The starting design was a 71-residue helical minibinder that laid its second and third helices against a hydrolase from Nitrososphaerota. All structures here were modeled, so every effect on binding is a prediction rather than a measurement.

Target sequence: MSYLLLVIDFQERLLKHIHGSDDVLRSAVKLIRACRVLGVPIILTEQIKLGETIREVREAAGVEPILKSSFSCVKCEQVRGFLEKIRPKAVILAGIEAHICILQTALDLLELGYRVYIPVDCIGSRRPIDKEVAVQRMISAGAIPTTWETLVYEMLGSAEHEKFREILEIVKSSDS

Starting binder sequence: SPEERRRLFAKLAELRAFAEELAKAATPKQMRELDYLFEQVPNVASAELEIMRDGVAFIELYLEMIRKKQQ

A model of the two together, with the target as the first chain:
Amino acid sequence: MSYLLLVIDFQERLLKHIHGSDDVLRSAVKLIRACRVLGVPIILTEQIKLGETIREVREAAGVEPILKSSFSCVKCEQVRGFLEKIRPKAVILAGIEAHICILQTALDLLELGYRVYIPVDCIGSRRPIDKEVAVQRMISAGAIPTTWETLVYEMLGSAEHEKFREILEIVKSSDS
Amino acid sequence: SPEERRRLFAKLAELRAFAEELAKAATPKQMRELDYLFEQVPNVASAELEIMRDGVAFIELYLEMIRKKQQ
Repeated sequence: MSYLLLVIDFQERLLKHIHGSDDVLRSAVKLIRACRVLGVPIILTEQIKLGETIREVREAAGVEPILKSSFSCVKCEQVRGFLEKIRPKAVILAGIEAHICILQTALDLLELGYRVYIPVDCIGSRRPIDKEVAVQRMISAGAIPTTWETLVYEMLGSAEHEKFREILEIVKSSDS
Repeated sequence: SPEERRRLFAKLAELRAFAEELAKAATPKQMRELDYLFEQVPNVASAELEIMRDGVAFIELYLEMIRKKQQ
């Protein structure tokens, strides 16, 4: 299956206010590293005026973030250009905030006919209730809830996959 | 298919030449990422041509992004 990972607004000024931010960051970095190993294209976004993407995410992803003023990434012309050229069957959403940019992006992608995966351990909001309700809304609209490790093992499909050992190193890593 | 695989490799060669033309405009970080992508993308198994195709499309878009900022 053809995937694209969209990492949304993982900016330091936002992240410091996110409930469970250390766990969200750790899971998101592992997802990014696994997607690079598996050859999944990765796009980063930044909301304008909110500072830089956190270093751990920038370094793991390797690409520069795309600046946007819209909440939905689908309404950003540059992001839309990547989606239209690559034409992934599925889009994976990680980042913040679950109830703003994640939610609006998920709803727009589903309306365009993409399969949407929501690794719930890779998204966050300042208040847990906002994330909880946003996840329910995304599921009701047809998004697929998962976790980063669940999704990565589904992408592997077998312990005989050429990249299995590299993925296992990421899963077992204690850092950070 | 073998024909699609050959087509993807030919496209990668074109994109490598394009990247060389853009080297003066690319930052050192962008050049390191391009080096990674050019090594990684053709390293997928032949049964995973869909992933290789997506990677080739991504490299092309990445290079176009570098070119547009150069204006």

On helix 2, binder E33 formed a salt bridge with target R36, and binder Y36 rested against that same arginine. On helix 3, F58 and L61 covered a hydrophobic patch made of target P41, V63, F82 and I86. Binder D54 hydrogen-bonded to target S2, and binder Y62 to target E64.

The first candidate carried E50S and L61H, and with these in place, predicted binding fell sharply. Binder E50 had leaned on target S2, and L61 on target F82, K85 and I86. The variant could not be placed reliably, but a polar histidine plausibly suited that greasy surface less well than leucine.

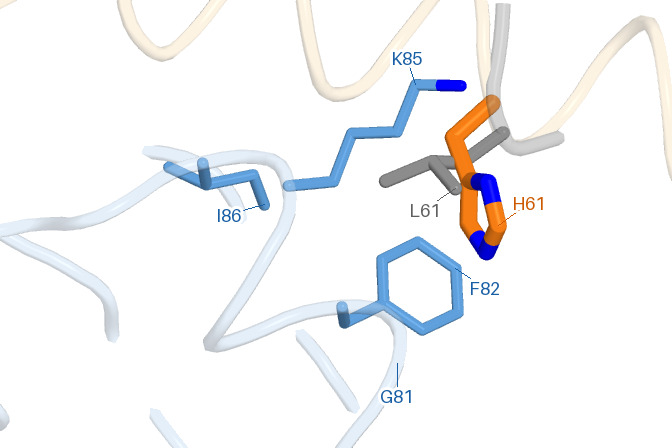
L61H near target F82, K85 and I86, with the old side chain gray, the new one orange and target residues blue. Here and below, any dashes link polar atoms that lie close in one sampled model; the text counts only contacts that most of the models share.

Following E33S and Q40M, the modeled complex was much less stable, with no dependable binding geometry. Binder Q40 had only grazed target residues 36 to 39. Serine has neither the charge nor the reach for E33's salt bridge to target R36, which may have contributed.

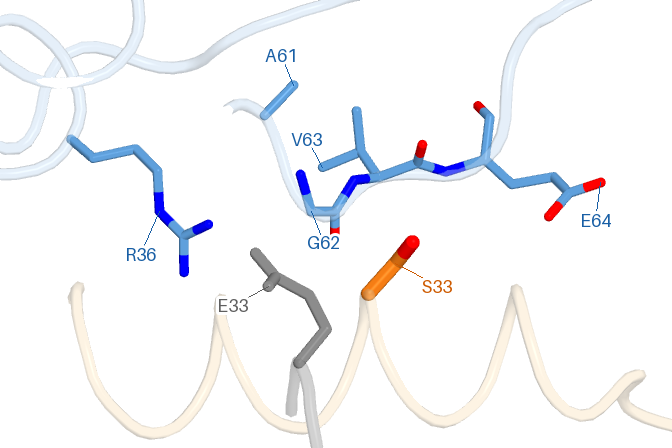
E33S beside target R36, G62 and V63.

As a result of E33D and D54L, much predicted affinity was lost, and the binder's placement became uncertain. Aspartate kept the charge at position 33 on a shorter arm, while leucine could not reproduce D54's hydrogen bond to target S2. Either could have been responsible.

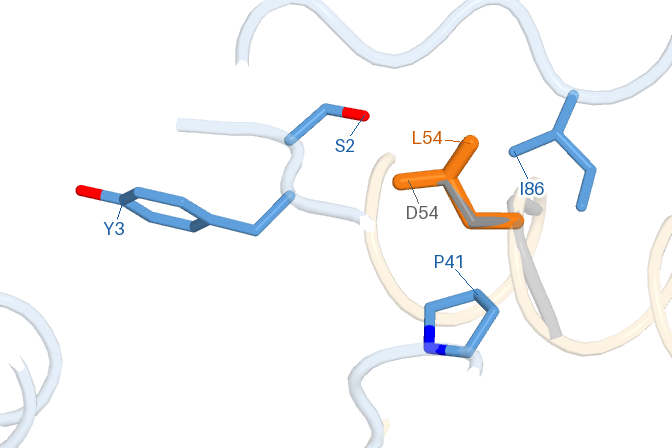
D54L, laid onto the earlier design's pose, near target S2, P41 and I86.

The S46A and Y62R pair greatly helped predicted binding. Binder Y62 had touched target V63 and hydrogen-bonded to E64. Arginine kept V63, reached F82 and bonded to the E64 backbone, a role suited to its long aliphatic stem and donor-rich tip. Position 46, previously without a steady partner, now brushed target E162 and K163.

The binder also shifted. Its E33 traded the salt bridge with target R36 for a bond to the target's E64 backbone, and its Y36 spread onto target A61 and G62. Arginine looked the likelier cause, though it was not tested alone. Both mutations were kept, making this the current lead.

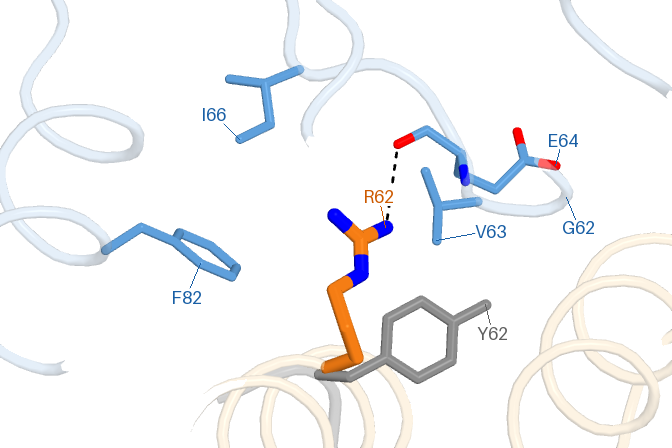
Y62R beside target V63, E64 and F82.

R32S with R62I seemed to diminish computed affinity severely. Binder position 32 only skimmed target G62 before and after. Isoleucine at 62 still met target F82 but lost V63 and the E64 backbone bond, suggesting that hydrophobic contact alone was not enough there.

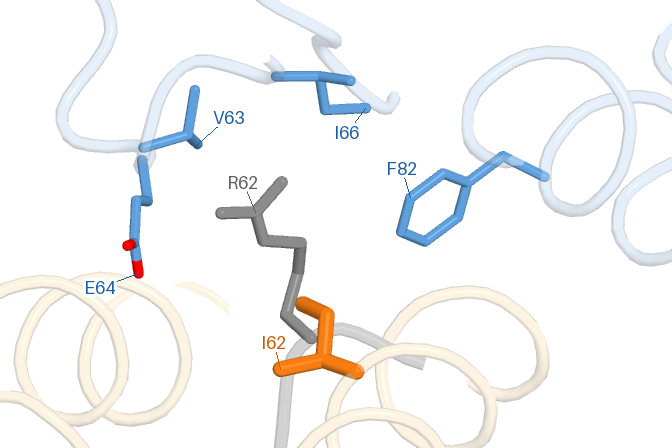
R62I near target V63, E64 and F82.

With V44Y and R62T in place, predicted binding dropped steeply, and no convincing pose emerged. Binder V44 had just reached target G39, where a tyrosine may have been too bulky. Threonine was probably too short to span target V63, E64 and F82 as R62 had.

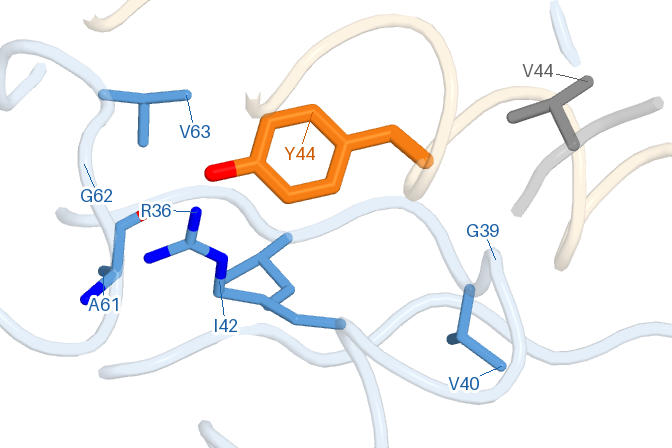
V44Y, laid onto the earlier design's pose, near target R36, G39 and V40.

Following A47I and D54E, the complex was predicted to be far less stable and could not be modeled with confidence. Isoleucine added bulk in a binder loop that had grazed target L38. Glutamate preserved D54's charge, but its extra carbon may have upset the bond to target S2.

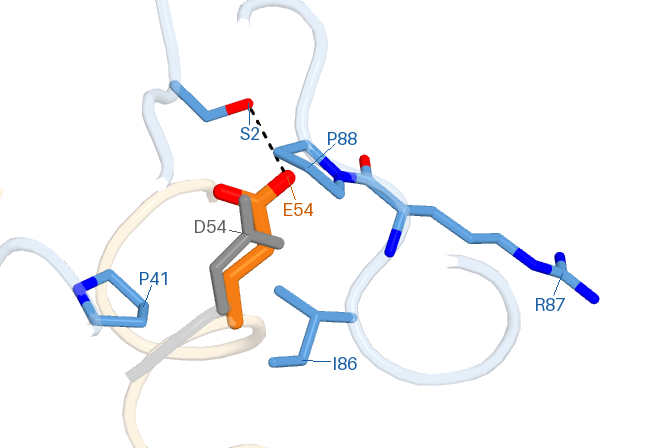
D54E near target S2, P41 and I86.

As a result of I51Q and A57E, predicted affinity was gained. Binder I51 had rested on target G39, whereas glutamine lay against S2 and V40 and hydrogen-bonded to the Y3 backbone. Its amide offered the target's first strand a polar partner, which isoleucine could not. Position 57 touched target I86 both before and after, so the new contacts pointed to Q51 without isolating it. Both mutations joined the current lead.

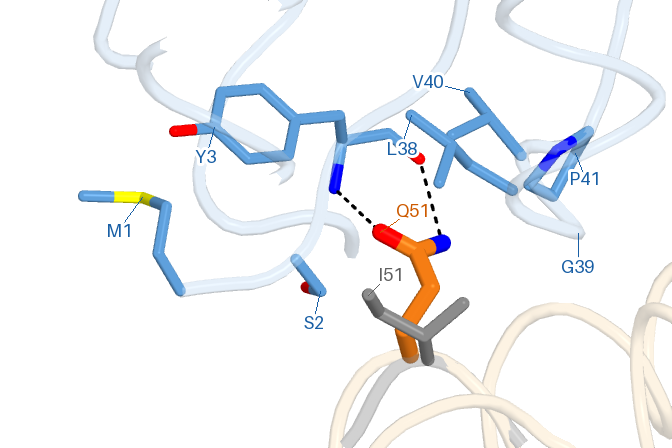
I51Q beside target S2, Y3 and V40.

The combination of E57A and L61I hurt predicted binding. Both positions kept their target partners, I86 for 57 and F82, K85 and I86 for 61. However, binder E33 and F58 lost target V63, and E33 lost its backbone bond to target E64. Isoleucine's branching may have reseated the helix, although removing the glutamate could also have mattered.

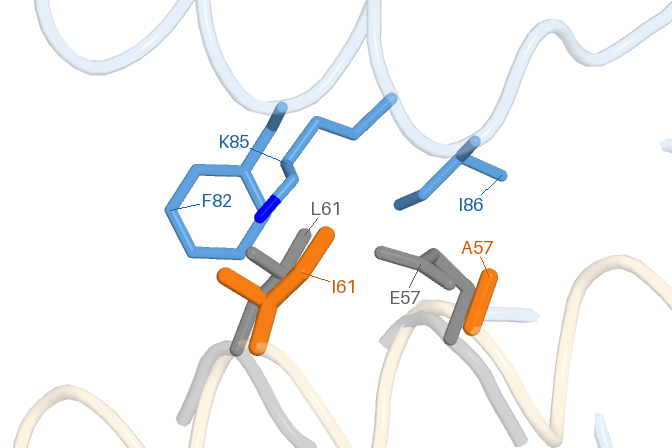
L61I and E57A against target F82, K85 and I86.

Y36R with M65Q seemed to leave modeled affinity intact. Binder Y36 had covered target R36, A61, G62 and V63. Arginine kept the G62 packing and hydrogen-bonded to the target's E59 backbone, but brought positive charge close to target R36. Binder Q40 gained a bond to that target arginine, E33 lost its hold on target V63 and E64, and Q65 touched target F82 as methionine had. Gains and losses apparently canceled, and the current lead stood.

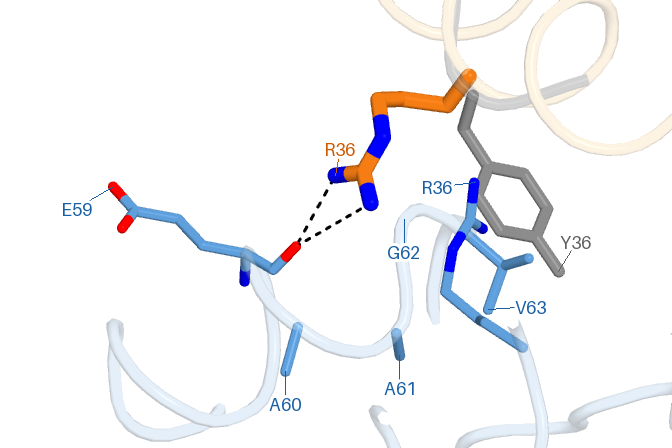
Y36R near target R36, E59 and G62.

With M31Q and Y36F in place, predicted binding stayed about level, and neither was adopted. Binder position 31 had no consistent target partner in either form. Phenylalanine retained all of Y36's packing on target R36, A61, G62 and V63, so the hydroxyl appeared dispensable.

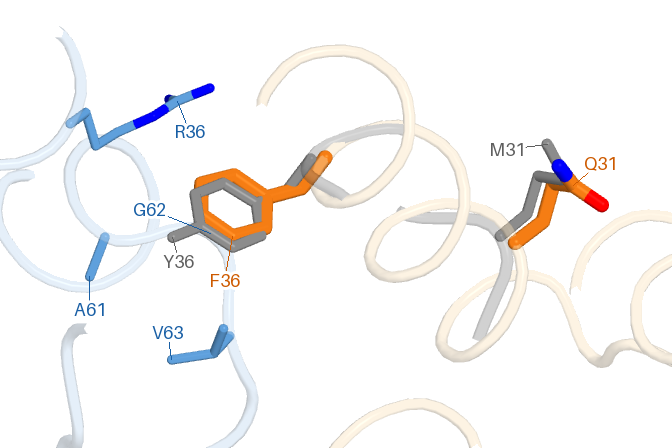
Y36F and M31Q, shown with target R36, A61, G62 and V63.

Following Q51I and L61K, the computed complex was much less stable and lacked a trustworthy pose. Isoleucine removed the amide that had bonded to the target's Y3 backbone, but earlier designs had docked with I51. That cast suspicion on lysine, a charged replacement for a leucine lying on target F82 and I86 and next to the positive K85.

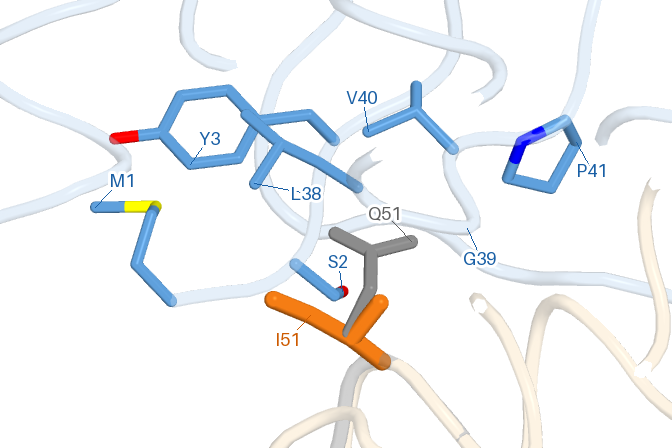
Q51I, laid onto the earlier design's pose, near target S2, Y3 and V40.

As a result of V44M and M65A, a large share of predicted affinity was lost, along with any clear placement. Alanine shortened a binder side chain that had touched target F82. Methionine, like tyrosine before it, enlarged position 44 opposite target G39, hinting at limited room there.

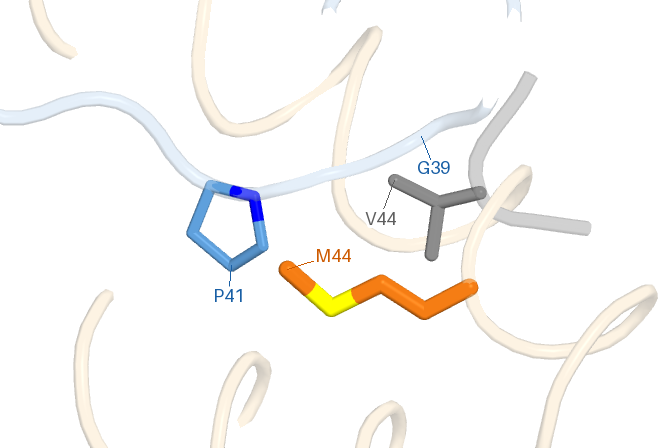
V44M near target G39 and P41.

The K29Y and E57W pair badly hurt predicted binding and left the geometry unresolved. In the current lead, binder K29 formed a salt bridge with target E64, which tyrosine could not maintain. Tryptophan also put a large ring where E57 had met target I86, and the two effects could not be separated.

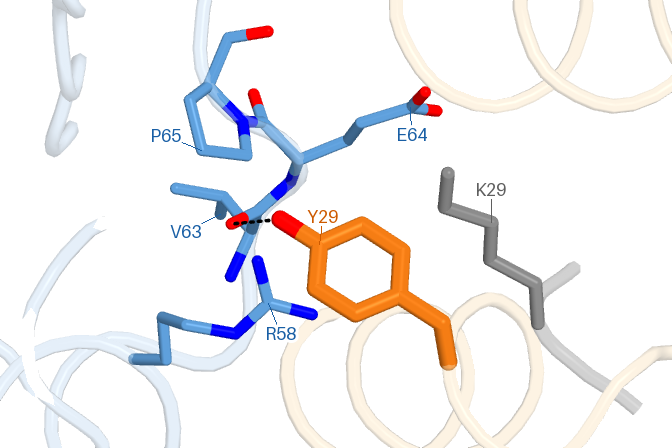
K29Y near target R58 and E64.

F58Y with M65G seemed to leave predicted affinity essentially unchanged. Tyrosine kept F58's packing on target P41, I42, F82 and I86 and lost V63, while both it and binder R62 gained hydrogen bonds to the I42 backbone. Glycine at 65 gave up target F82, so that contact looked inessential, at least alongside Y58. The current lead was retained.

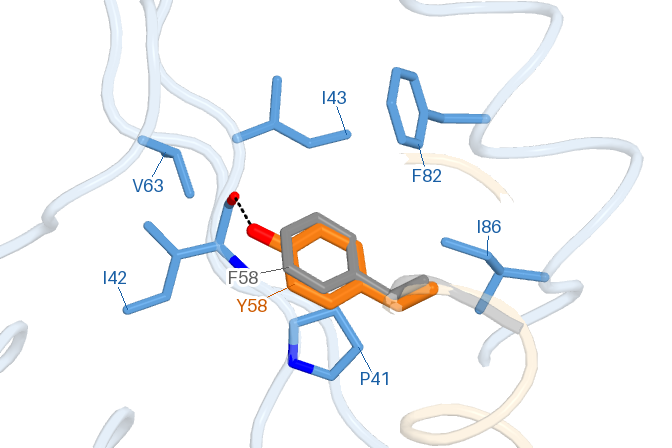
F58Y among target P41, I42, F82 and I86.

With E50Q and F58V in place, modeled binding fell. Glutamine lost binder E50's salt bridge to target K89 and its bond to the M1 backbone. Valine reached only target P41 and I86, leaving I42, V63 and F82, probably because it was too small to cover the patch. Binder R62 again bonded to the target's I42 backbone, but this did not make up the difference.

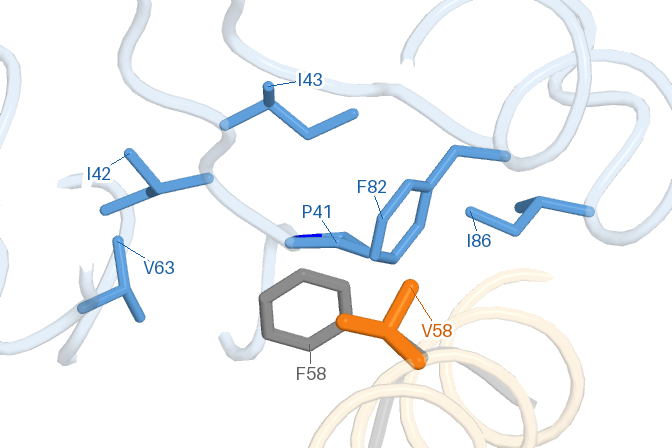
F58V among target P41, V63, F82 and I86.

The best design overall carried S46A, I51Q, A57E and Y62R. It had a confidently modeled interface and was predicted to bind far better than the start.

Final binder sequence: SPEERRRLFAKLAELRAFAEELAKAATPKQMRELDYLFEQVPNVAAAELEQMRDGVEFIELRLEMIRKKQQ

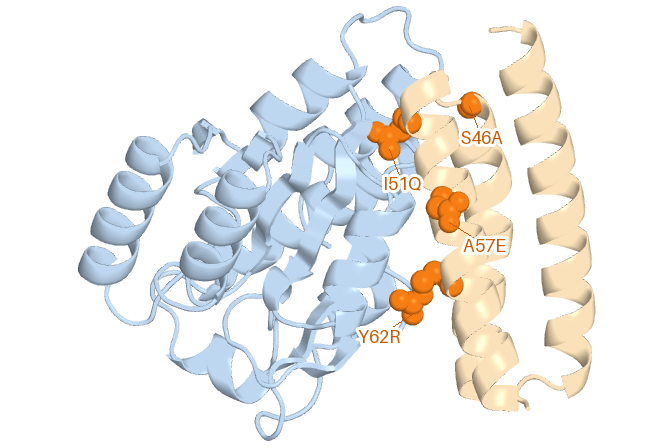
The final complex, with the target pale blue, the binder pale orange and side chains that differ from the start as orange spheres.

Mutations always came in pairs, so single-position preferences remained inferences. Over the target's hydrophobic patch around P41, F82 and I86, the predictions favored an aromatic ring at binder position 58 and leucine at 61. At the patch's borders they favored polar side chains that could bond to the target's backbone, with Q51 reaching target Y3 and R62 reaching target E64. The best design also held binder D54 against target S2, E33 against the target's E64 backbone, and salt bridges from binder E50 and K29 to target K89 and E64.

Binder position 36 accepted tyrosine, phenylalanine or arginine, and 65 appeared forgiving. The predictions argued against histidine or lysine at 61, short side chains at 58 or 62, and added bulk at 44, and they advised caution in replacing E33 or D54, even with the other acidic residue.